Scientist: The target is thioredoxin from Bacillota: MIKELEKDTFKEDLQNGTVLVDFYSKTCGPCKMLSFILDDVDKTKGDDLSIIKIPFEENPDLVEEYGVEGYPTLIAFKDGEEVTRKAGLQQKPVILKMIEEAE

The starting minibinder is: DPERERFLNIVYMFLYKAVLYMEERNDVSPDALEEFYLDFIEEYGIEFPLFEEFIREFVEHWRENGASNTEEFMNLFFSFIDEFMAR

In silico complex, binder last:
Amino acid sequence: MIKELEKDTFKEDLQNGTVLVDFYSKTCGPCKMLSFILDDVDKTKGDDLSIIKIPFEENPDLVEEYGVEGYPTLIAFKDGEEVTRKAGLQQKPVILKMIEEAE
Amino acid sequence: DPERERFLNIVYMFLYKAVLYMEERNDVSPDALEEFYLDFIEEYGIEFPLFEEFIREFVEHWRENGASNTEEFMNLFFSFIDEFMAR
Repeated sequence: MIKELEKDTFKEDLQNGTVLVDFYSKTCGPCKMLSFILDDVDKTKGDDLSIIKIPFEENPDLVEEYGVEGYPTLIAFKDGEEVTRKAGLQQKPVILKMIEEAE
Repeated sequence: DPERERFLNIVYMFLYKAVLYMEERNDVSPDALEEFYLDFIEEYGIEFPLFEEFIREFVEHWRENGASNTEEFMNLFFSFIDEFMAR
């Protein structure tokens, strides 16, 4: 499942299995391309993965908390713990490897 | 603007799928892109004159400026989107 940030539930959502977080910007071309790549990843993983998209500019508190330096940035979590992260546009094989590490 | 938003969604989806197409065939070229464009619009049922114009102009731009690998192609494509939308 893929969704936009819901601040009230975000920390709880991170605790539930494998979660991929995408810090993105609406005005960023690479972020837009990544969004279509993430649609394919979501189709591939189905219920085994939750994807949460966080608008970078609208969430400076989360950007600071997670030490995110730019967009796009992908962070993979397993049961609330960060496993790995990658800055910049990533293709599907790299993203699937990130997810596999957090399984 | 719904039409602008639709255009950009199609363009970025096309970019992603075009990269996959060209990498699978090991053929990063304007001719490969034109071949994929026809497959893409047929597969997704797209009739969108602005997108047709965009691709035609991008291919001309590519032939003039060159790009010989996926990274160079993507950078050229991103920069061309910005130029096209600034008109």

Colleague: All structures and outcomes here come from prediction rather than measurement.

Scientist: The first round changes the binder's Pro2 to Ala and its Phe36 to Glu. Neither has a lasting contact with the target. What happens?

Colleague: Predicted binding is essentially unchanged, so the starting design remains the incumbent. Neither new residue engages the target, though binder Phe78 loses its contact with target Met33.

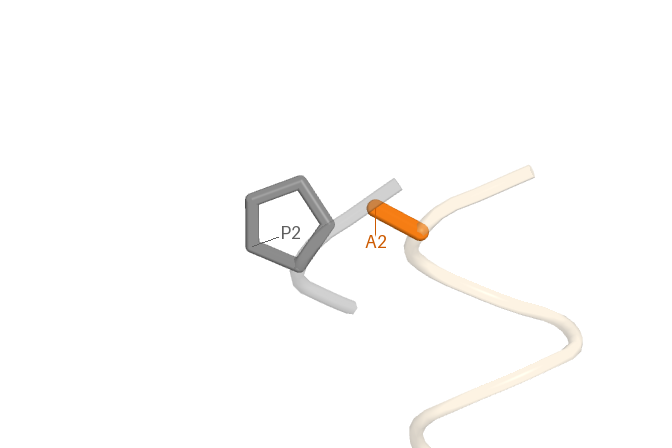
Pro2 to Ala, with the old side chain gray and the new one orange; target residues, blue in close-ups, are too distant to appear here. Here and below, any dashes link polar atoms that lie close in one sampled model; the text counts only contacts that most of the models share.

Scientist: What about Leu8 to Glu, in binder helix 1? The leucine has no regular partner on the target.

Colleague: That is predicted to boost binding, and the variant becomes the incumbent. Glu8 forms a salt bridge with target Lys32, so the gain probably comes from placing a negative charge within reach of a positive one.

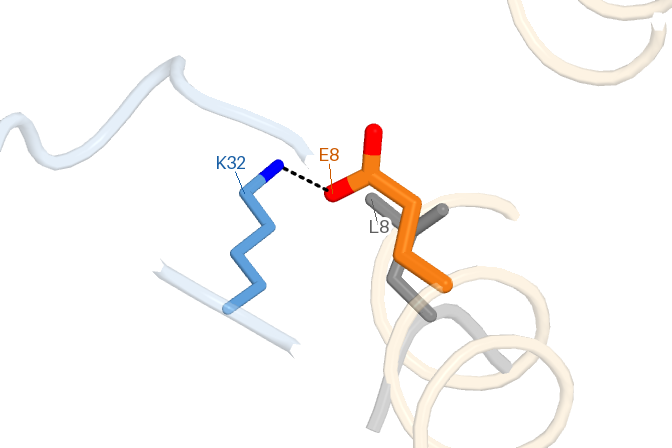
Leu8 to Glu, beside target Lys32.

Scientist: And Asp39 to Glu, at a position in binder helix 2 outside the interface?

Colleague: It performs about the same in silico, and Asp39 stays. Glutamate keeps the charge and, despite its extra length, finds no target partner.

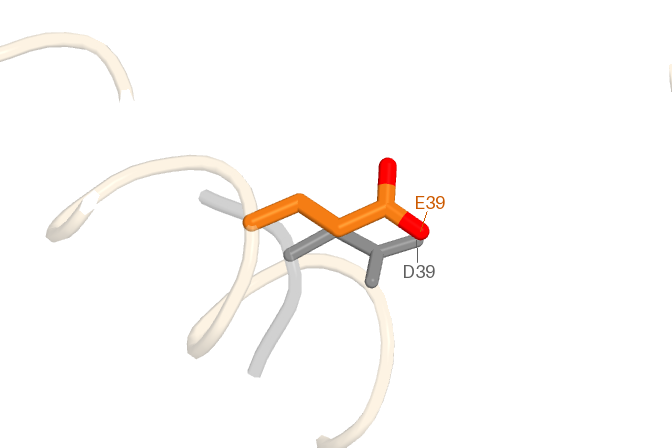
Asp39 to Glu, with no target residue near enough to show.

Scientist: Next come Leu15 to Ala and Phe78 to Leu together. Leu15, in helix 1, touches target Met33, while Phe78, in helix 4, covers target Gly29, Pro30, Met33 and Leu89.

Colleague: Predicted binding is much weaker, and both are dropped. Ala15 still meets Met33, but Leu78 only grazes Leu89, and binder Val19 loses Met33. The smaller side chains probably leave this hydrophobic patch poorly covered, although their separate effects are unknown.

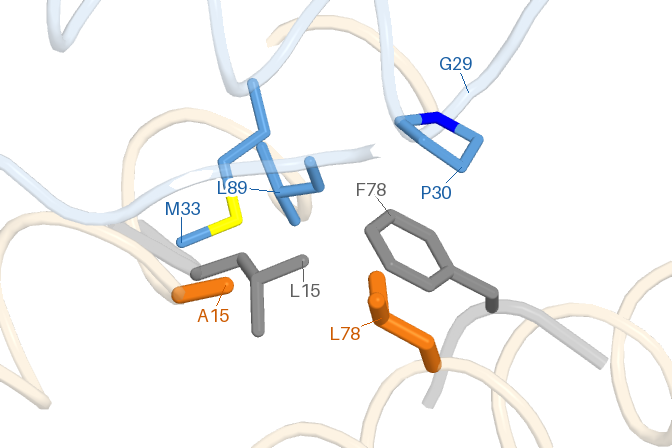
Phe78 to Leu and Leu15 to Ala, with target Gly29, Pro30, Met33 and Leu89.

Scientist: Binder Val19, in helix 1, and Met74, in helix 4, also rest against target Met33. How do Val19 to Phe and Met74 to Tyr fare?

Colleague: The pair underperforms by a wide margin in silico and is discarded. Phe19 leaves Met33 and just brushes target Gln91. Tyr74 keeps Met33 and adds packing and a hydrogen bond with Gln91. Two rings may be too bulky for the fit around Met33, whatever the new bond offers, but neither can be blamed alone.

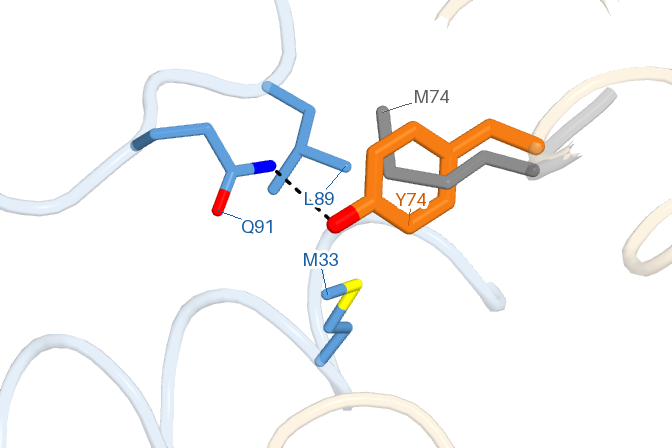
Met74 to Tyr, with target Met33, Leu89 and Gln91.

Scientist: What of Met13 to Val? That helix 1 methionine lies against the target's Phe36.

Colleague: Predicted binding is sharply reduced, so Met13 stays. Val13 still touches that ring, but binder Tyr16 loses it, and binder Val19 loses target Met33. A short, beta-branched residue, less suited to a helix, may shift how the whole helix sits.

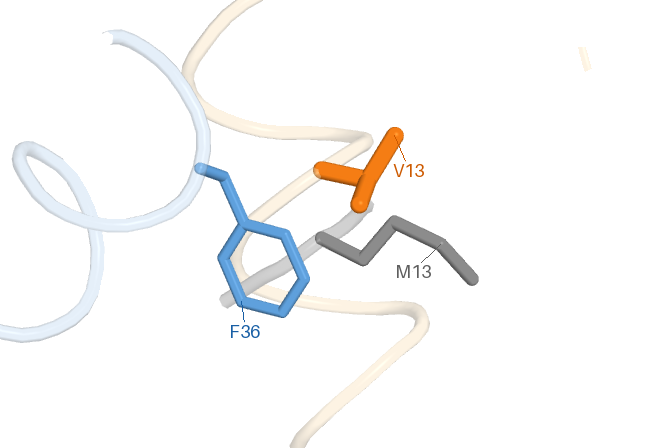
Met13 to Val, beside target Phe36.

Scientist: The binder's Leu33, in helix 2, makes no consistent target contact. Does Leu33 to Met matter?

Colleague: Predicted binding holds about level, and the incumbent stands. The methionine is similarly hydrophobic and likewise stays out of the interface.

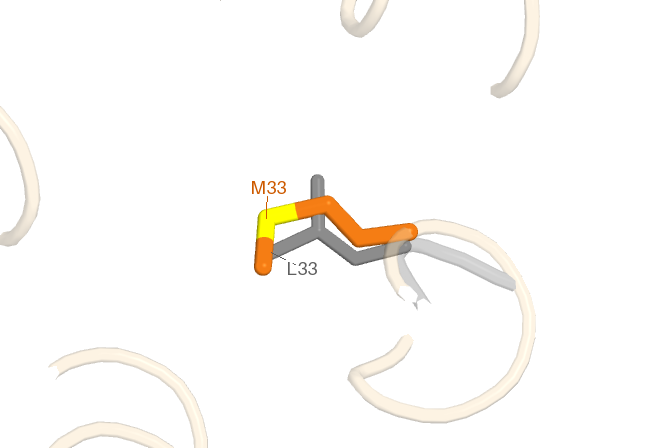
Leu33 to Met, with no target residue in drawing range.

Scientist: How about Trp62 to Phe, in binder helix 3, where the tryptophan is also off the interface?

Colleague: The two designs are roughly tied in silico, so Trp62 is retained. Phenylalanine gains no contact, and the fold apparently accepts the smaller ring.

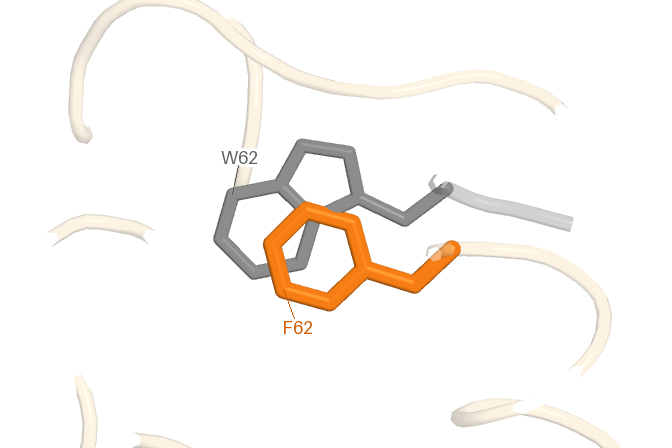
Trp62 to Phe, with no target residue close enough to draw.

Scientist: Then Leu20 to Val, in binder helix 1. The leucine has no stable contact with the target.

Colleague: This variant outperforms the incumbent in silico and replaces it, carrying Glu8 and Val20. The valine has no such contact either, so the contacts don't explain the gain.

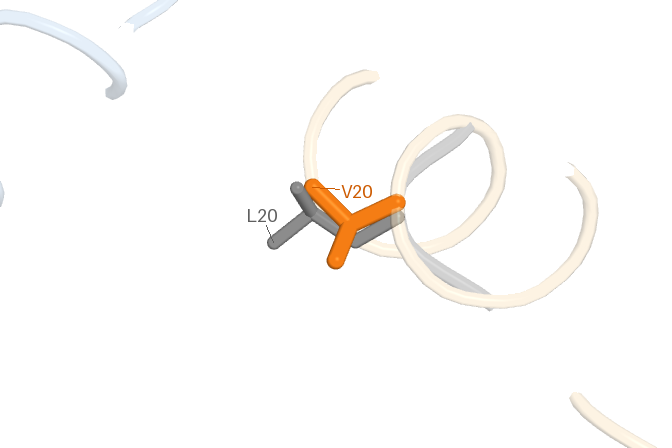
Leu20 to Val, with the target too distant to appear.

Scientist: Tyr16, in binder helix 1, nestles against target Met33, Phe36, Ile37 and Asp40, and hydrogen-bonds to Asp40. What does Tyr16 to Phe do?

Colleague: It is predicted to diminish binding and is not kept. Phenylalanine touches the same residues but lacks the hydroxyl, which suggests that the hydrogen bond to Asp40 contributes beyond the ring's packing.

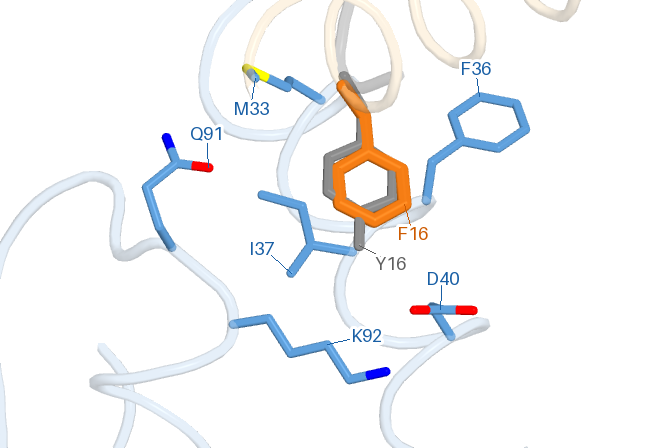
Tyr16 to Phe, with target Met33, Phe36, Ile37, Asp40, Gln91 and Lys92.

Scientist: Back to binder Leu15, which leans on target Met33. What about Leu15 to Phe?

Colleague: Predicted binding is weaker, so leucine stays. Phe15 hardly reaches Met33, binder Val19 loses it, and binder Phe77 picks it up. The ring seems to rearrange a cluster that leucine fits more neatly.

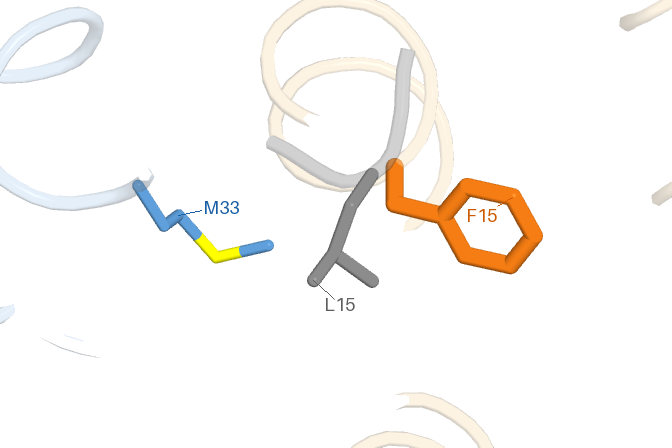
Leu15 to Phe, beside target Met33.

Scientist: And Tyr16 to Glu, replacing the residue that spans target Met33, Phe36, Ile37 and Asp40?

Colleague: It underperforms severely in silico and is rejected. The binder cannot be reliably placed on the target, so there are no new contacts to describe. Plausibly, glutamate both gives up aromatic packing and brings a negative charge near Asp40.

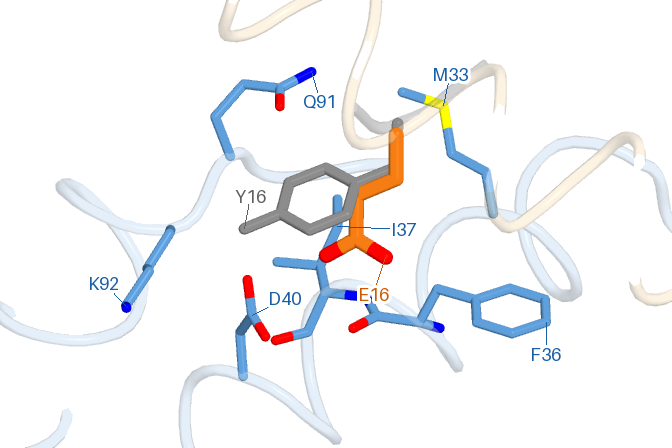
Tyr16 to Glu, overlaid on the earlier design's pose, with target Met33, Phe36, Ile37, Asp40, Gln91 and Lys92.

Scientist: Another round pairs Tyr16 to Ile with Phe78 to Tyr. Tyr16 has those same partners, and in this incumbent Phe78 touches target Gly29, Pro30 and Met33.

Colleague: Predicted binding is greatly reduced, and neither change carries forward. No dependable arrangement of the complex emerges. Isoleucine lacks the ring and hydroxyl, while Tyr78 may bring a polar group onto a nonpolar patch. Either or both could be responsible.

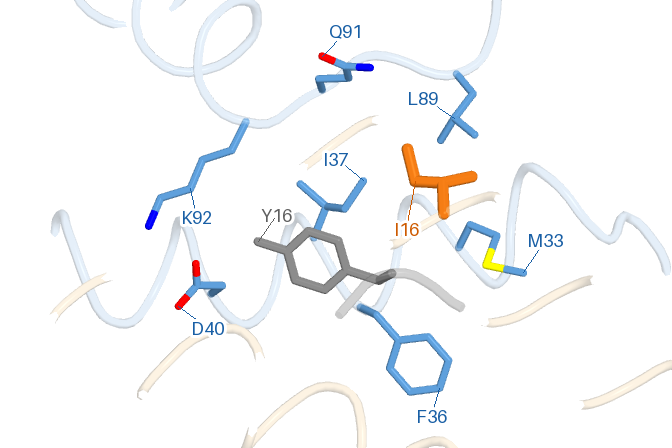
Tyr16 to Ile, with target residues including Met33, Phe36, Ile37 and Asp40.

Scientist: What about Asp1 to Ser, in the binder's opening loop, with Ile81 to Ala in helix 4? Neither original residue consistently meets the target.

Colleague: Predicted binding is improved, and both join the incumbent. Ser1 and Ala81 also lack target partners, so their contacts offer no explanation, and the credit cannot be divided.

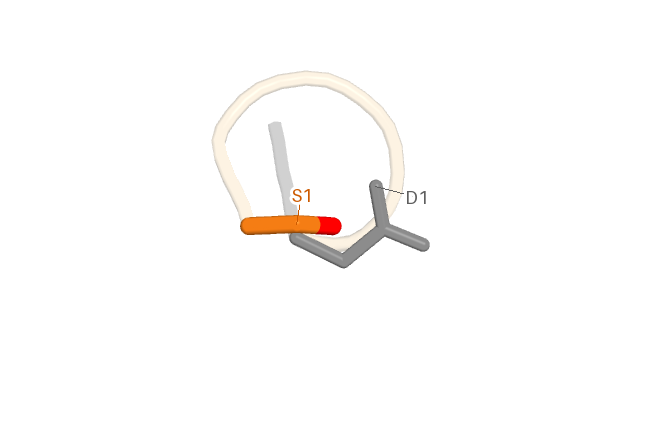
Asp1 to Ser, with no target residue near enough to include.

Scientist: Binder Phe78 now lies over target Gly29, Pro30, Met33 and Leu89. How does Phe78 to Asn fare?

Colleague: It is predicted to diminish binding drastically, so Phe78 remains. The binder's placement becomes uncertain. A small polar amide is probably a poor substitute for a broad ring on this nonpolar surface.

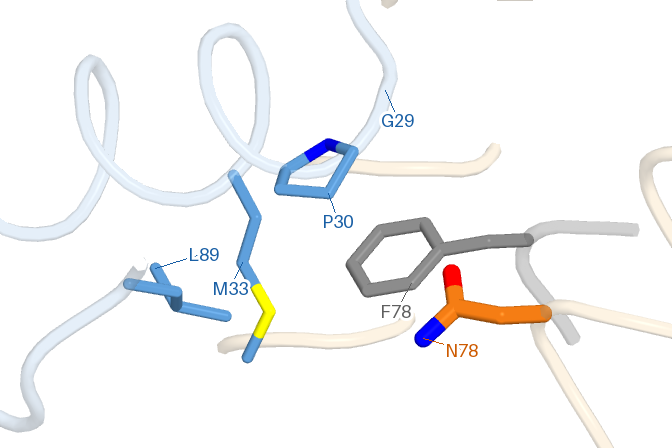
Phe78 to Asn, with target Gly29, Pro30, Met33 and Leu89.

Scientist: And Glu8 to Ile with Tyr12 to Phe, both in helix 1? Glu8 has its salt bridge to target Lys32, and Tyr12 contacts target Gly29, Lys32 and Phe36.

Colleague: The variant underperforms in silico, leaving the incumbent in place. Ile8 touches Lys32 without pairing with its charge, and Phe12 keeps the tyrosine's partners. The lost salt bridge is a likely cause, given the earlier gain from Glu8 alone, but the missing hydroxyl may also matter.

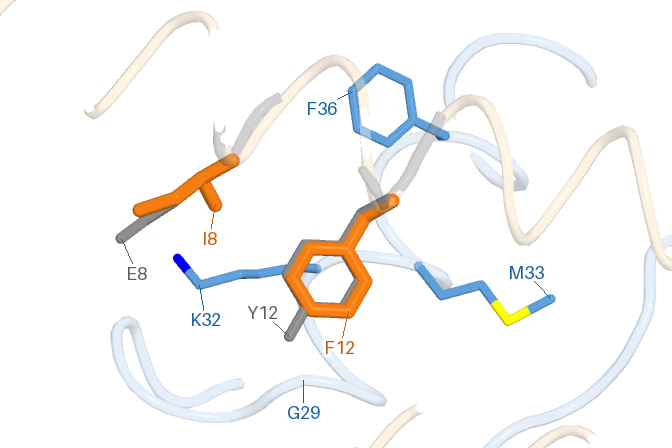
Tyr12 to Phe and Glu8 to Ile, with target Gly29, Lys32, Met33 and Phe36.

Scientist: Which design ranks highest overall?

Colleague: The one carrying Asp1 to Ser, Leu8 to Glu, Leu20 to Val and Ile81 to Ala. Its predicted binding is far stronger than the starting design's, and its interface is modelled with confidence.

Its sequence is: SPERERFENIVYMFLYKAVVYMEERNDVSPDALEEFYLDFIEEYGIEFPLFEEFIREFVEHWRENGASNTEEFMNLFFSFADEFMAR

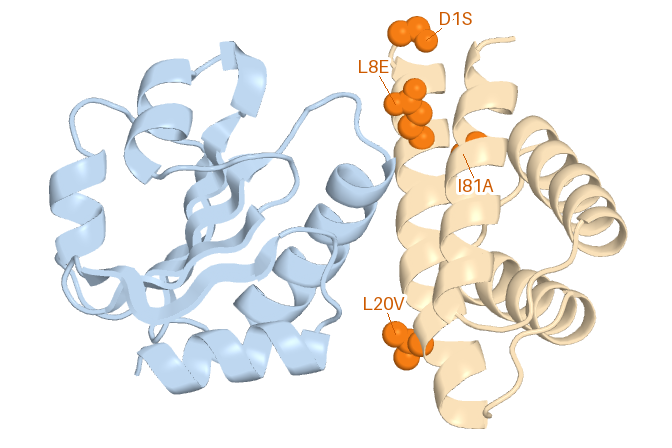
The final complex, with the target pale blue, the binder pale orange and side chains that differ from the start as orange spheres.

Scientist: So what does this target want from a binder?

Colleague: The predictions favor a closely fitted hydrophobic face on helices 1 and 4, centered on target Met33. Binder Leu15, Val19 and Met74 surround it with medium-sized nonpolar side chains, and Phe78 spreads an aromatic ring across it and target Gly29, Pro30 and Leu89. Target Phe36 is met by binder Tyr12, Tyr16 and the long, flexible Met13. Polar pairings complete the face, with an acid at position 8 for target Lys32 and the Tyr16 hydroxyl for target Asp40.

The predictions disfavor valine at binder position 13, a ring at 15, losing the tyrosine at 16 and a small polar residue at 78. Shrinking 15 and 78 together, or enlarging 19 and 74 together, is also costly. Away from the interface, they are indifferent to the changes tried in helices 2 and 3, yet favor Val20 and the pairing of Ser1 with Ala81, so positions without target contacts deserve attention too.